# Side-chain replacements in a minibinder against an NAD-dependent epimerase/dehydratase

The target was the NAD-dependent epimerase/dehydratase of Natronococcus amylolyticus.

Target sequence: MYPPRGFDYIDETVEPACPKSAVYYRTKWEAHYEVARPLLDDGLPLVIVQPGVVYGPGDKSYGSIRGMFRNYLRGDLPMIPRNHYVPWDHVGDIAAGHLRAMEREAPGETYIISGKPRDAVDVLECAEEITGVSVPRVVSPKVFAGLASIMGITERIVPLPEGFEAEALRFFTDVRWPVDNSKASEELGITHRPLEEGLRDYLEWELAQLDMRGDAKGEPREVAP

Starting binder sequence: MSLPEEVMKAYNENKDKSAEELHEVVMKLLQSNPKIHAPPPPKELIKGKKFFILSIFLKYFSN

Predicted structure:
């Protein structure tokens, strides 16, 4: 949606240039500025809502976020980069945000419905308090980008383990998105549960999935509250 | 014809029909383009409403 950096804060009034980084950032920009905005300008009765990075129970997507958490829980996540600062949103809070937007009935409006941004290292520190699984080695964004480039070459030759593909690693780039949801908070009454609560709900679900799927290290870890 | 033009045409041709019929036509067009990831809300709640919600994730890694 946005370039990786260059913002003191991000609200609904920010109109970024098309990001040239990962395809998914450009695709989200295109969805907004080449589809949603023209429809809105042409008079389609439209409300745009903008969730952040969504996590929670029932995610069957096996996307990069879920892959990171599964590898972390299995003890297979060797490192995490600094400076990946984005909003991390529980799926239940995002679903509630969509319902609030439907109840508001304000066509023409755009709402950032994401919560307070957190660094990915902080998210895993919270996960460690919940699960007892150690936060992996914290590395610089440059080290992580170098690894992604190496995996991009290697994966042309041999298949890589889940979560080690170049694209999955590039998800955790040096990014700072200081989003401000004040409009949605005031107009829709959205709220976000504390990270500890949301991660506990999700990680308990994911640990059960790993045990049922047999993807754990063969010895499922007992999780103490 | 661009996707916005197709959607506007479909909207204008169907806006006098039921909310359910209108949503079916418009959302089918929006969801048919894999490059435009604008999924519907987690639960489809039309209930006679003739406006649309587009969810555009700030960041999303999907399969």
């Amino acid at each position: 949606m946005y370039p990786p950096r260059g913002f003191d804060y991000i609200d609904e009034t920010v109109e970024p240039a098309c990001p040239k980084s990962a395809v998914y950032y450009r695709t989200k920009w295109e969805a907004h500025y080449e589809v949603a905005r023209p429809l809105l300008d042409d008079g389609l009765p439209l409300v745009i809502v903008q969730p952040g990075v969504v996590y929670g129970p029932g995610d069957k997507s096996y996307g990069s976020i879920r892959g990171m958490f599964r590898n972390y829980l299995r003890g297979d996540l060797p490192m995490i980069p600094r400076n990946h600062y984005v909003p991390w949103d529980h799926v239940g809070d995002i679903a509630a945000g969509h319902l609030r937007a439907m109840e508001r009935e304000a066509p023409g409006e755009t709402y950032i419905i994401s919560g307070k941004p957190r660094d990915a290292v902080d998210v895993l520190e919270c996960a460690e308090e919940i699960t007892g699984v150690s936060v992996p080695r914290v590395v610089s964004p440059k080290v992580f980008a170098g690894l992604a480039s190496i995996m991009g070459i290697t994966e042309r030759i041999v298949p890589l383990p889940e979560g080690f593909e170049a694209e999955a690693l590039r998800f955790f780039t040096d990014v700072r998105w200081p989003v401000d949801n004040s409009k949605a908070s005031e107009e829709l009454g959205i709220t976000h549960r504390p990270l500890e609560e949301g991660l506990r709900d999700y990680l308990e679900w994911e640990l059960a999935q790993l045990d049922m799927r047999g993807d754990a290290k063969g010895e499922p870890r007992e999780v103490a509250p | 014809m661009s996707l916005p033009e197709e959607v506007m045409k479909a909207y204008n041709e169907n806006k006098d029909k039921s909310a359910e019929e209108l949503h079916e036509v418009v959302m089918k067009l929006l969801q048919s383009n894999p490059k435009i990831h604008a999924p519907p809300p987690p639960k489809e709640l039309i209930k006679g409403k003739k406006f649309f919600i587009l969810s555009i994730f700030l960041k999303y890694f999907s399969n």

All structures and binding changes described here are computational predictions rather than experimental observations.

## I46M, F51W and S55T

Together, I46M, F51W and S55T increased predicted affinity. In a binder loop, M46 reached target M102, where isoleucine had made no steady contact. W51 kept phenylalanine's contacts with target P45, V47, M102 and E105 and added P107. On the binder's strand, T55 retained the hydrogen bond to target H98 while packing against V49 and P51. Broader nonpolar contact probably helped, although no single replacement could be credited. This variant became the baseline.

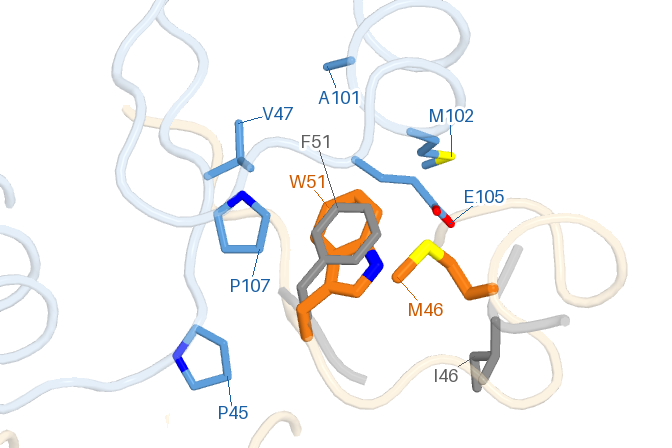
F51W and I46M near target P45, V47, M102 and P107, with old side chains gray, new ones orange and target residues blue. Throughout, dashed lines are the polar contacts of just the one model drawn; some don't hold up in repeat predictions, and the text doesn't count them.

## L30Y and L58W

Predicted affinity fell sharply with L30Y and L58W. The binder's loop residue L58 had formed backbone hydrogen bonds with target M1 and P51 and packed against M1, Y2, Q50 and V179. Tryptophan kept none of this and the pose shifted, suggesting it was too bulky. Helical Y30 rested on target V35, which leucine had only grazed.

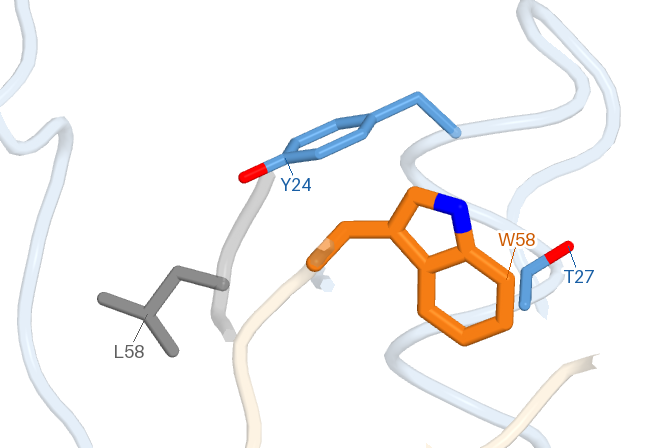
L58W near target Y24 and T27, with the old binder superimposed on the new pose.

## P42Q, W51I and L54I

Combining P42Q, W51I and L54I left predicted affinity essentially unchanged, and the baseline stood. Binder Q42 touched target M102 as proline had. I51 lost target V47 and M102, while strand residue I54 exchanged target A36 for L46 and I48. A loss at one position may have offset a gain at the other.

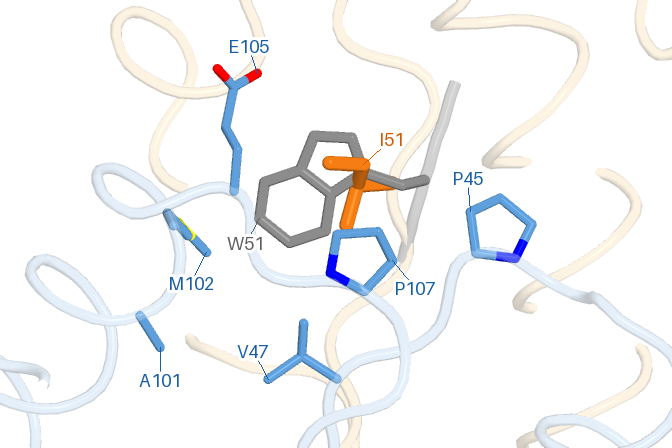
W51I beside target P45, V47, M102, E105 and P107.

## K35H, T55N and N63Y

K35H, T55N and N63Y produced a large decrease in predicted affinity. Histidine at binder loop position 35 lost lysine's salt bridge to target E30, lying against V23, Y24 and T27 in a shifted pose. N55 still hydrogen-bonded to target H98 but left V49 and P51, perhaps for want of threonine's methyl group. Terminal Y63 found no stable partner.

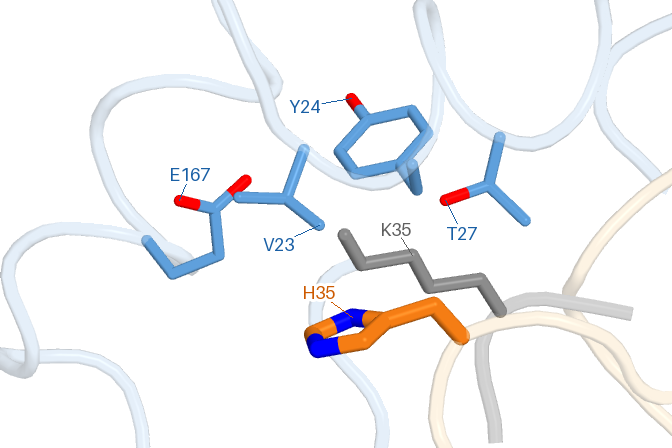
K35H near target V23, Y24 and T27, with the old binder superimposed on the new pose.

## I36F and F61H

With I36F and F61H, predicted affinity held about level, and neither was kept. Binder loop residue F36 added target A31 to isoleucine's contact with V35, whereas H61 gave up phenylalanine's packing on target S64, E167, A168 and F171. These effects either cancelled or were both small.

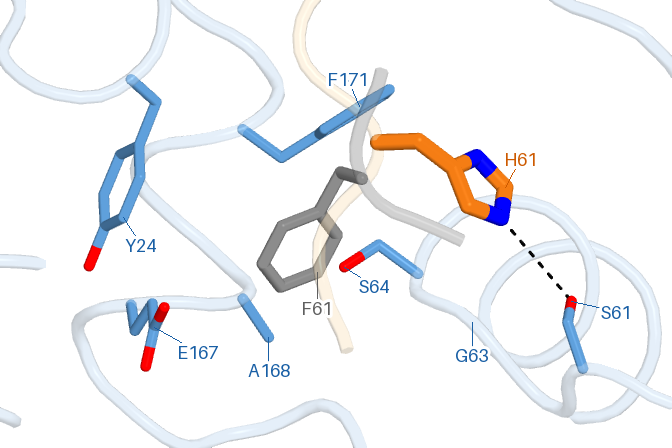
F61H near target S64, E167, A168 and F171.

## L29K, H37G and I56Q

The variant carrying L29K, H37G and I56Q lost much predicted affinity and could not be placed confidently on the target. Binder L29 and H37 had made no steady contacts, but strand residue I56 had packed against target A31 and I48. A polar amide in that nonpolar site was a plausible cause, although the other replacements might have disturbed the binder's fold.

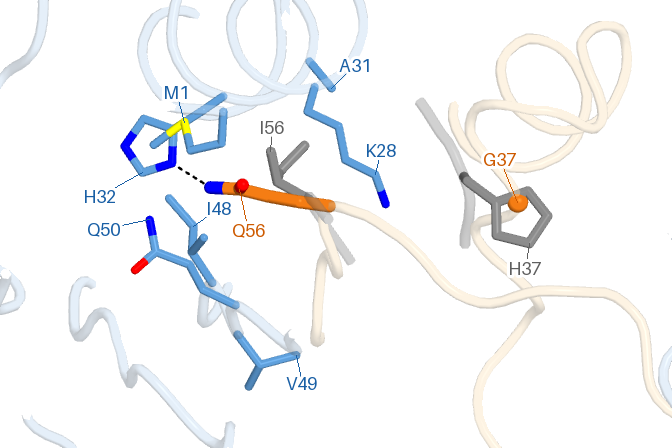
I56Q and H37G, shown with target A31, H32, I48 and V49.

## P4T, M46I and W51F

Predicted affinity decreased with P4T, M46I and W51F. In the binder's first helix, T4 preserved proline's contacts with target P38 and L39. The other replacements restored starting residues: I46 scarcely reached target M102, and F51 lost P107. This supported a benefit from methionine, tryptophan or both.

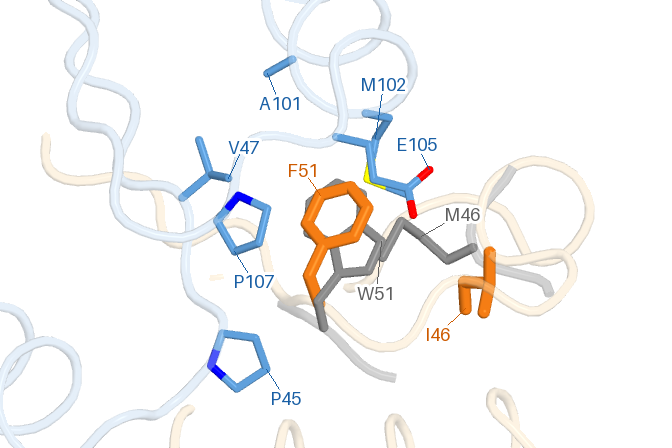
W51F and M46I beside target P45, V47, M102 and P107.

## M8K and I56Y

A steep drop in predicted affinity followed M8K and I56Y. The binder's helical K8 formed a salt bridge with target D42 but lost methionine's packing on L39. Y56 added target H32 and A36 and hydrogen-bonded to the A31 backbone, while nearby binder F52 and I53 lost target L44 and V49, respectively. The larger ring may have unsettled the strand.

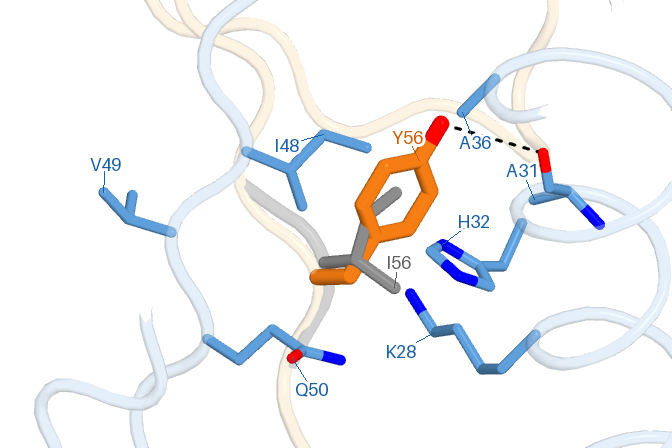
I56Y among target A31, H32, A36 and I48.

## K35R and K59S

K35R and K59S raised predicted affinity and entered the baseline. Binder R35 preserved the salt bridge to target E30. Loop residue K59 had hydrogen-bonded to target Y25 and the F171 backbone and packed among Y25, V53, H84, F171 and W177; serine only brushed this region. The contacts did not explain the gain, though avoiding a partly buried charge might have contributed.

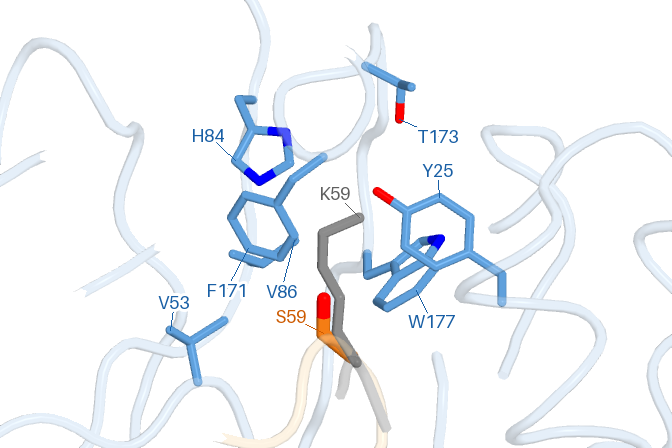
K59S among target Y25, V53, F171 and W177.

## P4E, L58T and S62L

Introducing P4E, L58T and S62L lowered predicted affinity. Binder E4 retained target P38 and L39, and L62, near the binder's end, engaged nothing consistently. T58 kept the backbone hydrogen bonds and added another to target P51, but lost packing on Q50, P51 and V179. Leucine apparently filled this site better than either smaller threonine or larger tryptophan, though neither was tested alone.

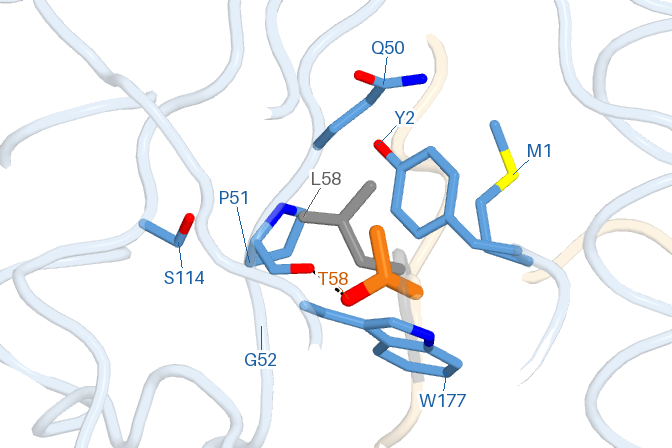
L58T beside target M1, Y2, Q50 and P51.

## W51F, F52Y and I53V

Predicted affinity declined with W51F, F52Y and I53V. Binder F51 could not supply the hydrogen bond that tryptophan made to target E105 in this baseline, and it lost M102. Along the strand, Y52 reproduced phenylalanine's contacts with target L44, P45 and L46, while V53 traded target A101 for V47 and V49. Loss of the indole ring was a possible cause.

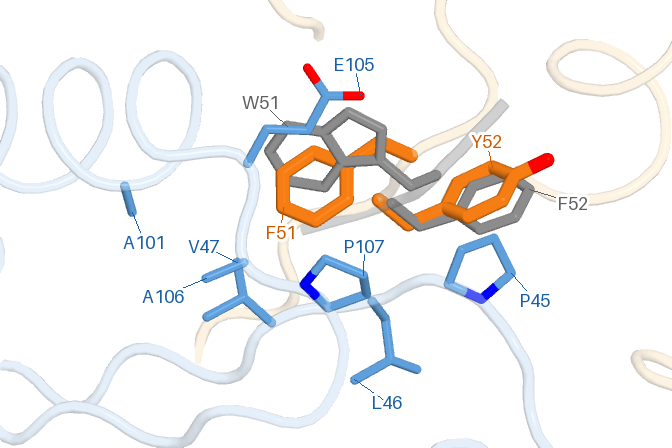
W51F and F52Y beside target P45, L46, V47 and E105.

## L54V

L54V alone greatly increased predicted affinity and gave a new baseline. Binder V54 kept the backbone hydrogen bonds to target V47 and V49, but its side chain packed on L46 and I48 instead of A36. Valine's β-branched shape favors strands and probably seated this one better. Isoleucine, also β-branched, had made the same contacts in the earlier neutral variant.

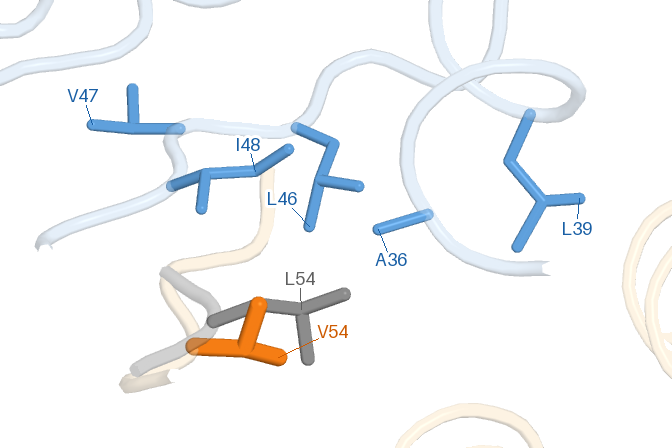
L54V among target A36, L46, V47 and I48.

## F52Y and I56F

Pairing F52Y with I56F decreased predicted affinity substantially. The pose shifted, and both binder residues lost their backbone hydrogen bonds to the target strand. Y52 moved from target L44 toward M102 and E105, while F56 left target H32 and I48 for V49, P51 and H98. Since Y52 had previously been accommodated in place, the ring at 56 was the likelier disruption.

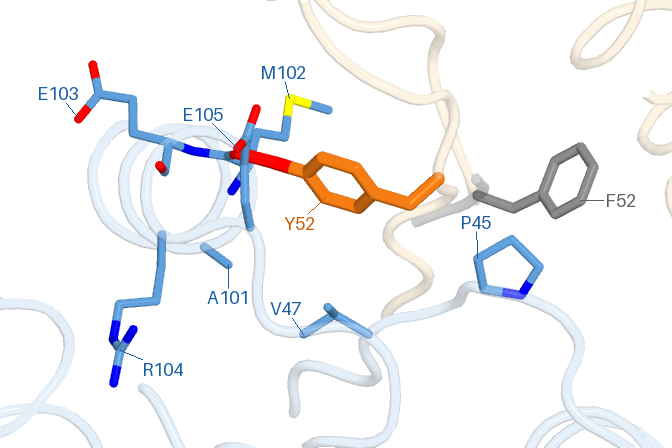
F52Y near target P45, V47, M102 and E105.

## W51I

On its own, W51I caused a large fall in predicted affinity. Binder I51 retained target V47, E105 and P107 but lost P45 and M102, suggesting that this patch needed a broad ring. The result also strengthened the inference that L54I had masked the cost of W51I earlier.

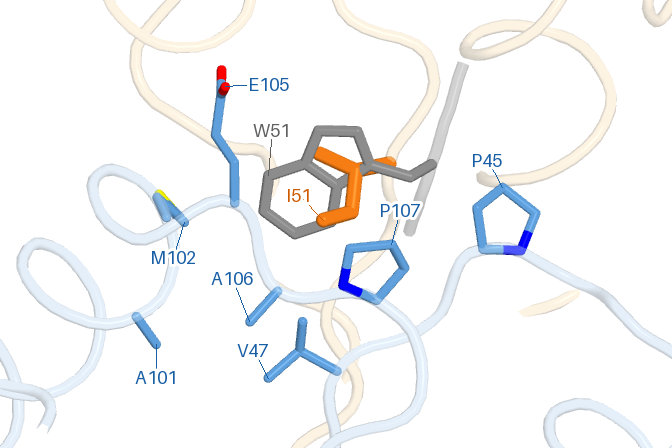
W51I beside target P45, V47, M102 and P107.

## F61Y

F61Y reduced predicted affinity. The binder's F61 had packed against target Y24 in this baseline, whereas tyrosine made no lasting contact. Histidine had also detached, so added polarity may have disfavored packing here, although that earlier variant, which also carried I36F, showed no net cost.

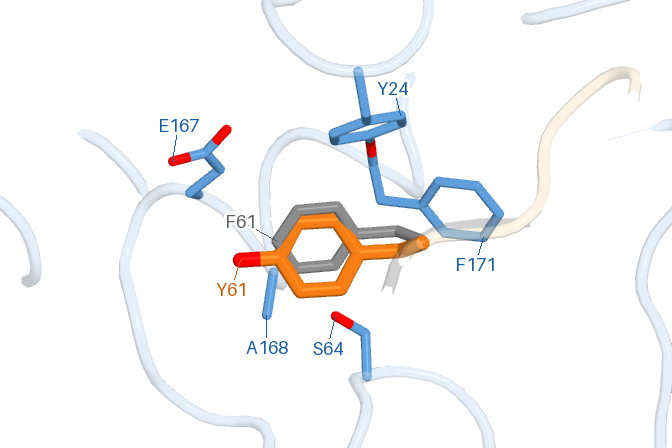
F61Y near target Y24, E167 and F171.

## M46R and N63S

Predicted affinity went down with M46R and N63S. Binder R46 abandoned methionine's contact with target M102, consistent with a charged group suiting that nonpolar surface poorly. S63 merely skimmed target D59 and S61, where asparagine had held no steady contact, making position 46 the more probable cause.

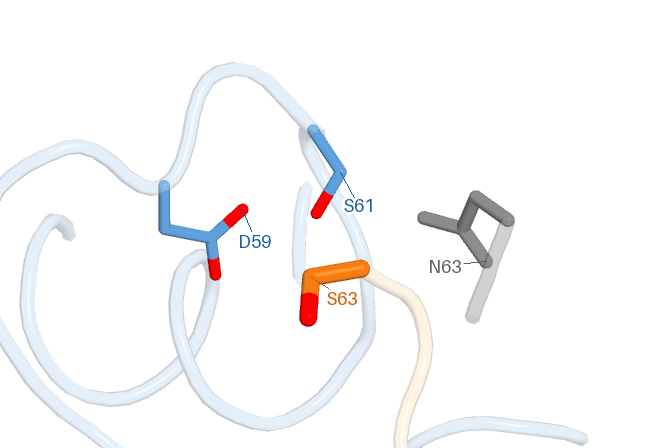
N63S near target D59 and S61, with the old binder superimposed on the new pose.

## M8Q and V54L

M8Q and V54L brought a marked decrease in predicted affinity. Binder Q8 only grazed target L39, D42 and L44, against which methionine had packed. L54 returned to target A36, giving up L46 and I48. Reversing the favorable L54V could account for much of the decrease, leaving the share of M8Q uncertain.

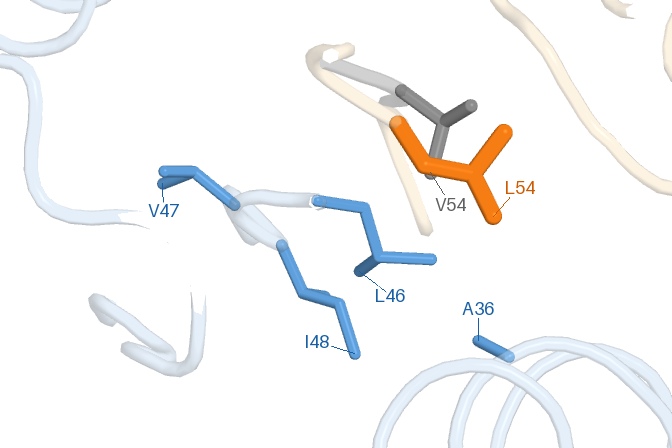
V54L among target A36, L46, V47 and I48.

## The best design and the target's preferences

The best design carried K35R, I46M, F51W, S55T, L54V and K59S. Its predicted affinity was far above that of the starting binder, and its interface was modelled with confidence.

Final binder sequence: MSLPEEVMKAYNENKDKSAEELHEVVMKLLQSNPRIHAPPPPKELMKGKKWFIVTIFLSYFSN

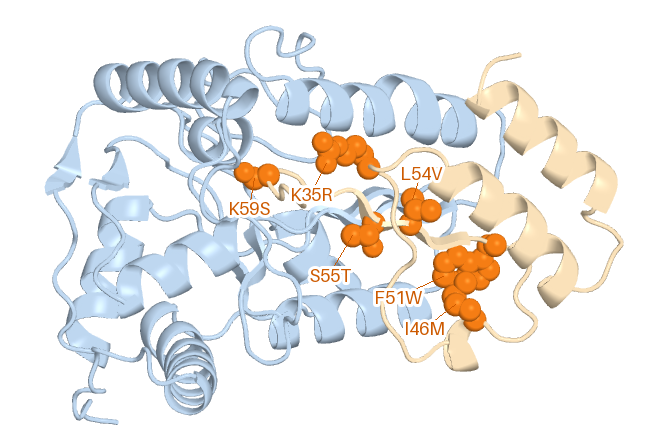
The final complex, with the target pale blue, the binder pale orange and side chains that differ from the start as orange spheres.

The predictions favored a binder strand, residues 52–56, paired through its backbone with target P45, V47 and V49. The clearest side-chain preferences, each isolated by a single replacement, were valine over leucine at binder 54, against target L46 and I48, and tryptophan over isoleucine at 51, across target P45, V47, M102, E105 and P107. Phenylalanine was likewise preferred to tyrosine at 61, beside target Y24.

Combined replacements suggested medium-sized aliphatic residues at binder 56, facing target H32 and I48, and at 58, facing target M1, Y2 and V179. They also favored methionine at binder 8, against target L39 and L44, and at 46, against target M102. Threonine at 55 joined a hydrogen bond to target H98 with packing on P51. Arginine at 35 and serine at 59 were favored as a pair, for reasons the contacts left unresolved.

The predictions argued against aromatic bulk at binder 56 or 58, polar or charged residues at 8, 46 or 56, and smaller side chains at 51. New hydrogen bonds and salt bridges did not rescue variants that gave up nonpolar packing or strand pairing.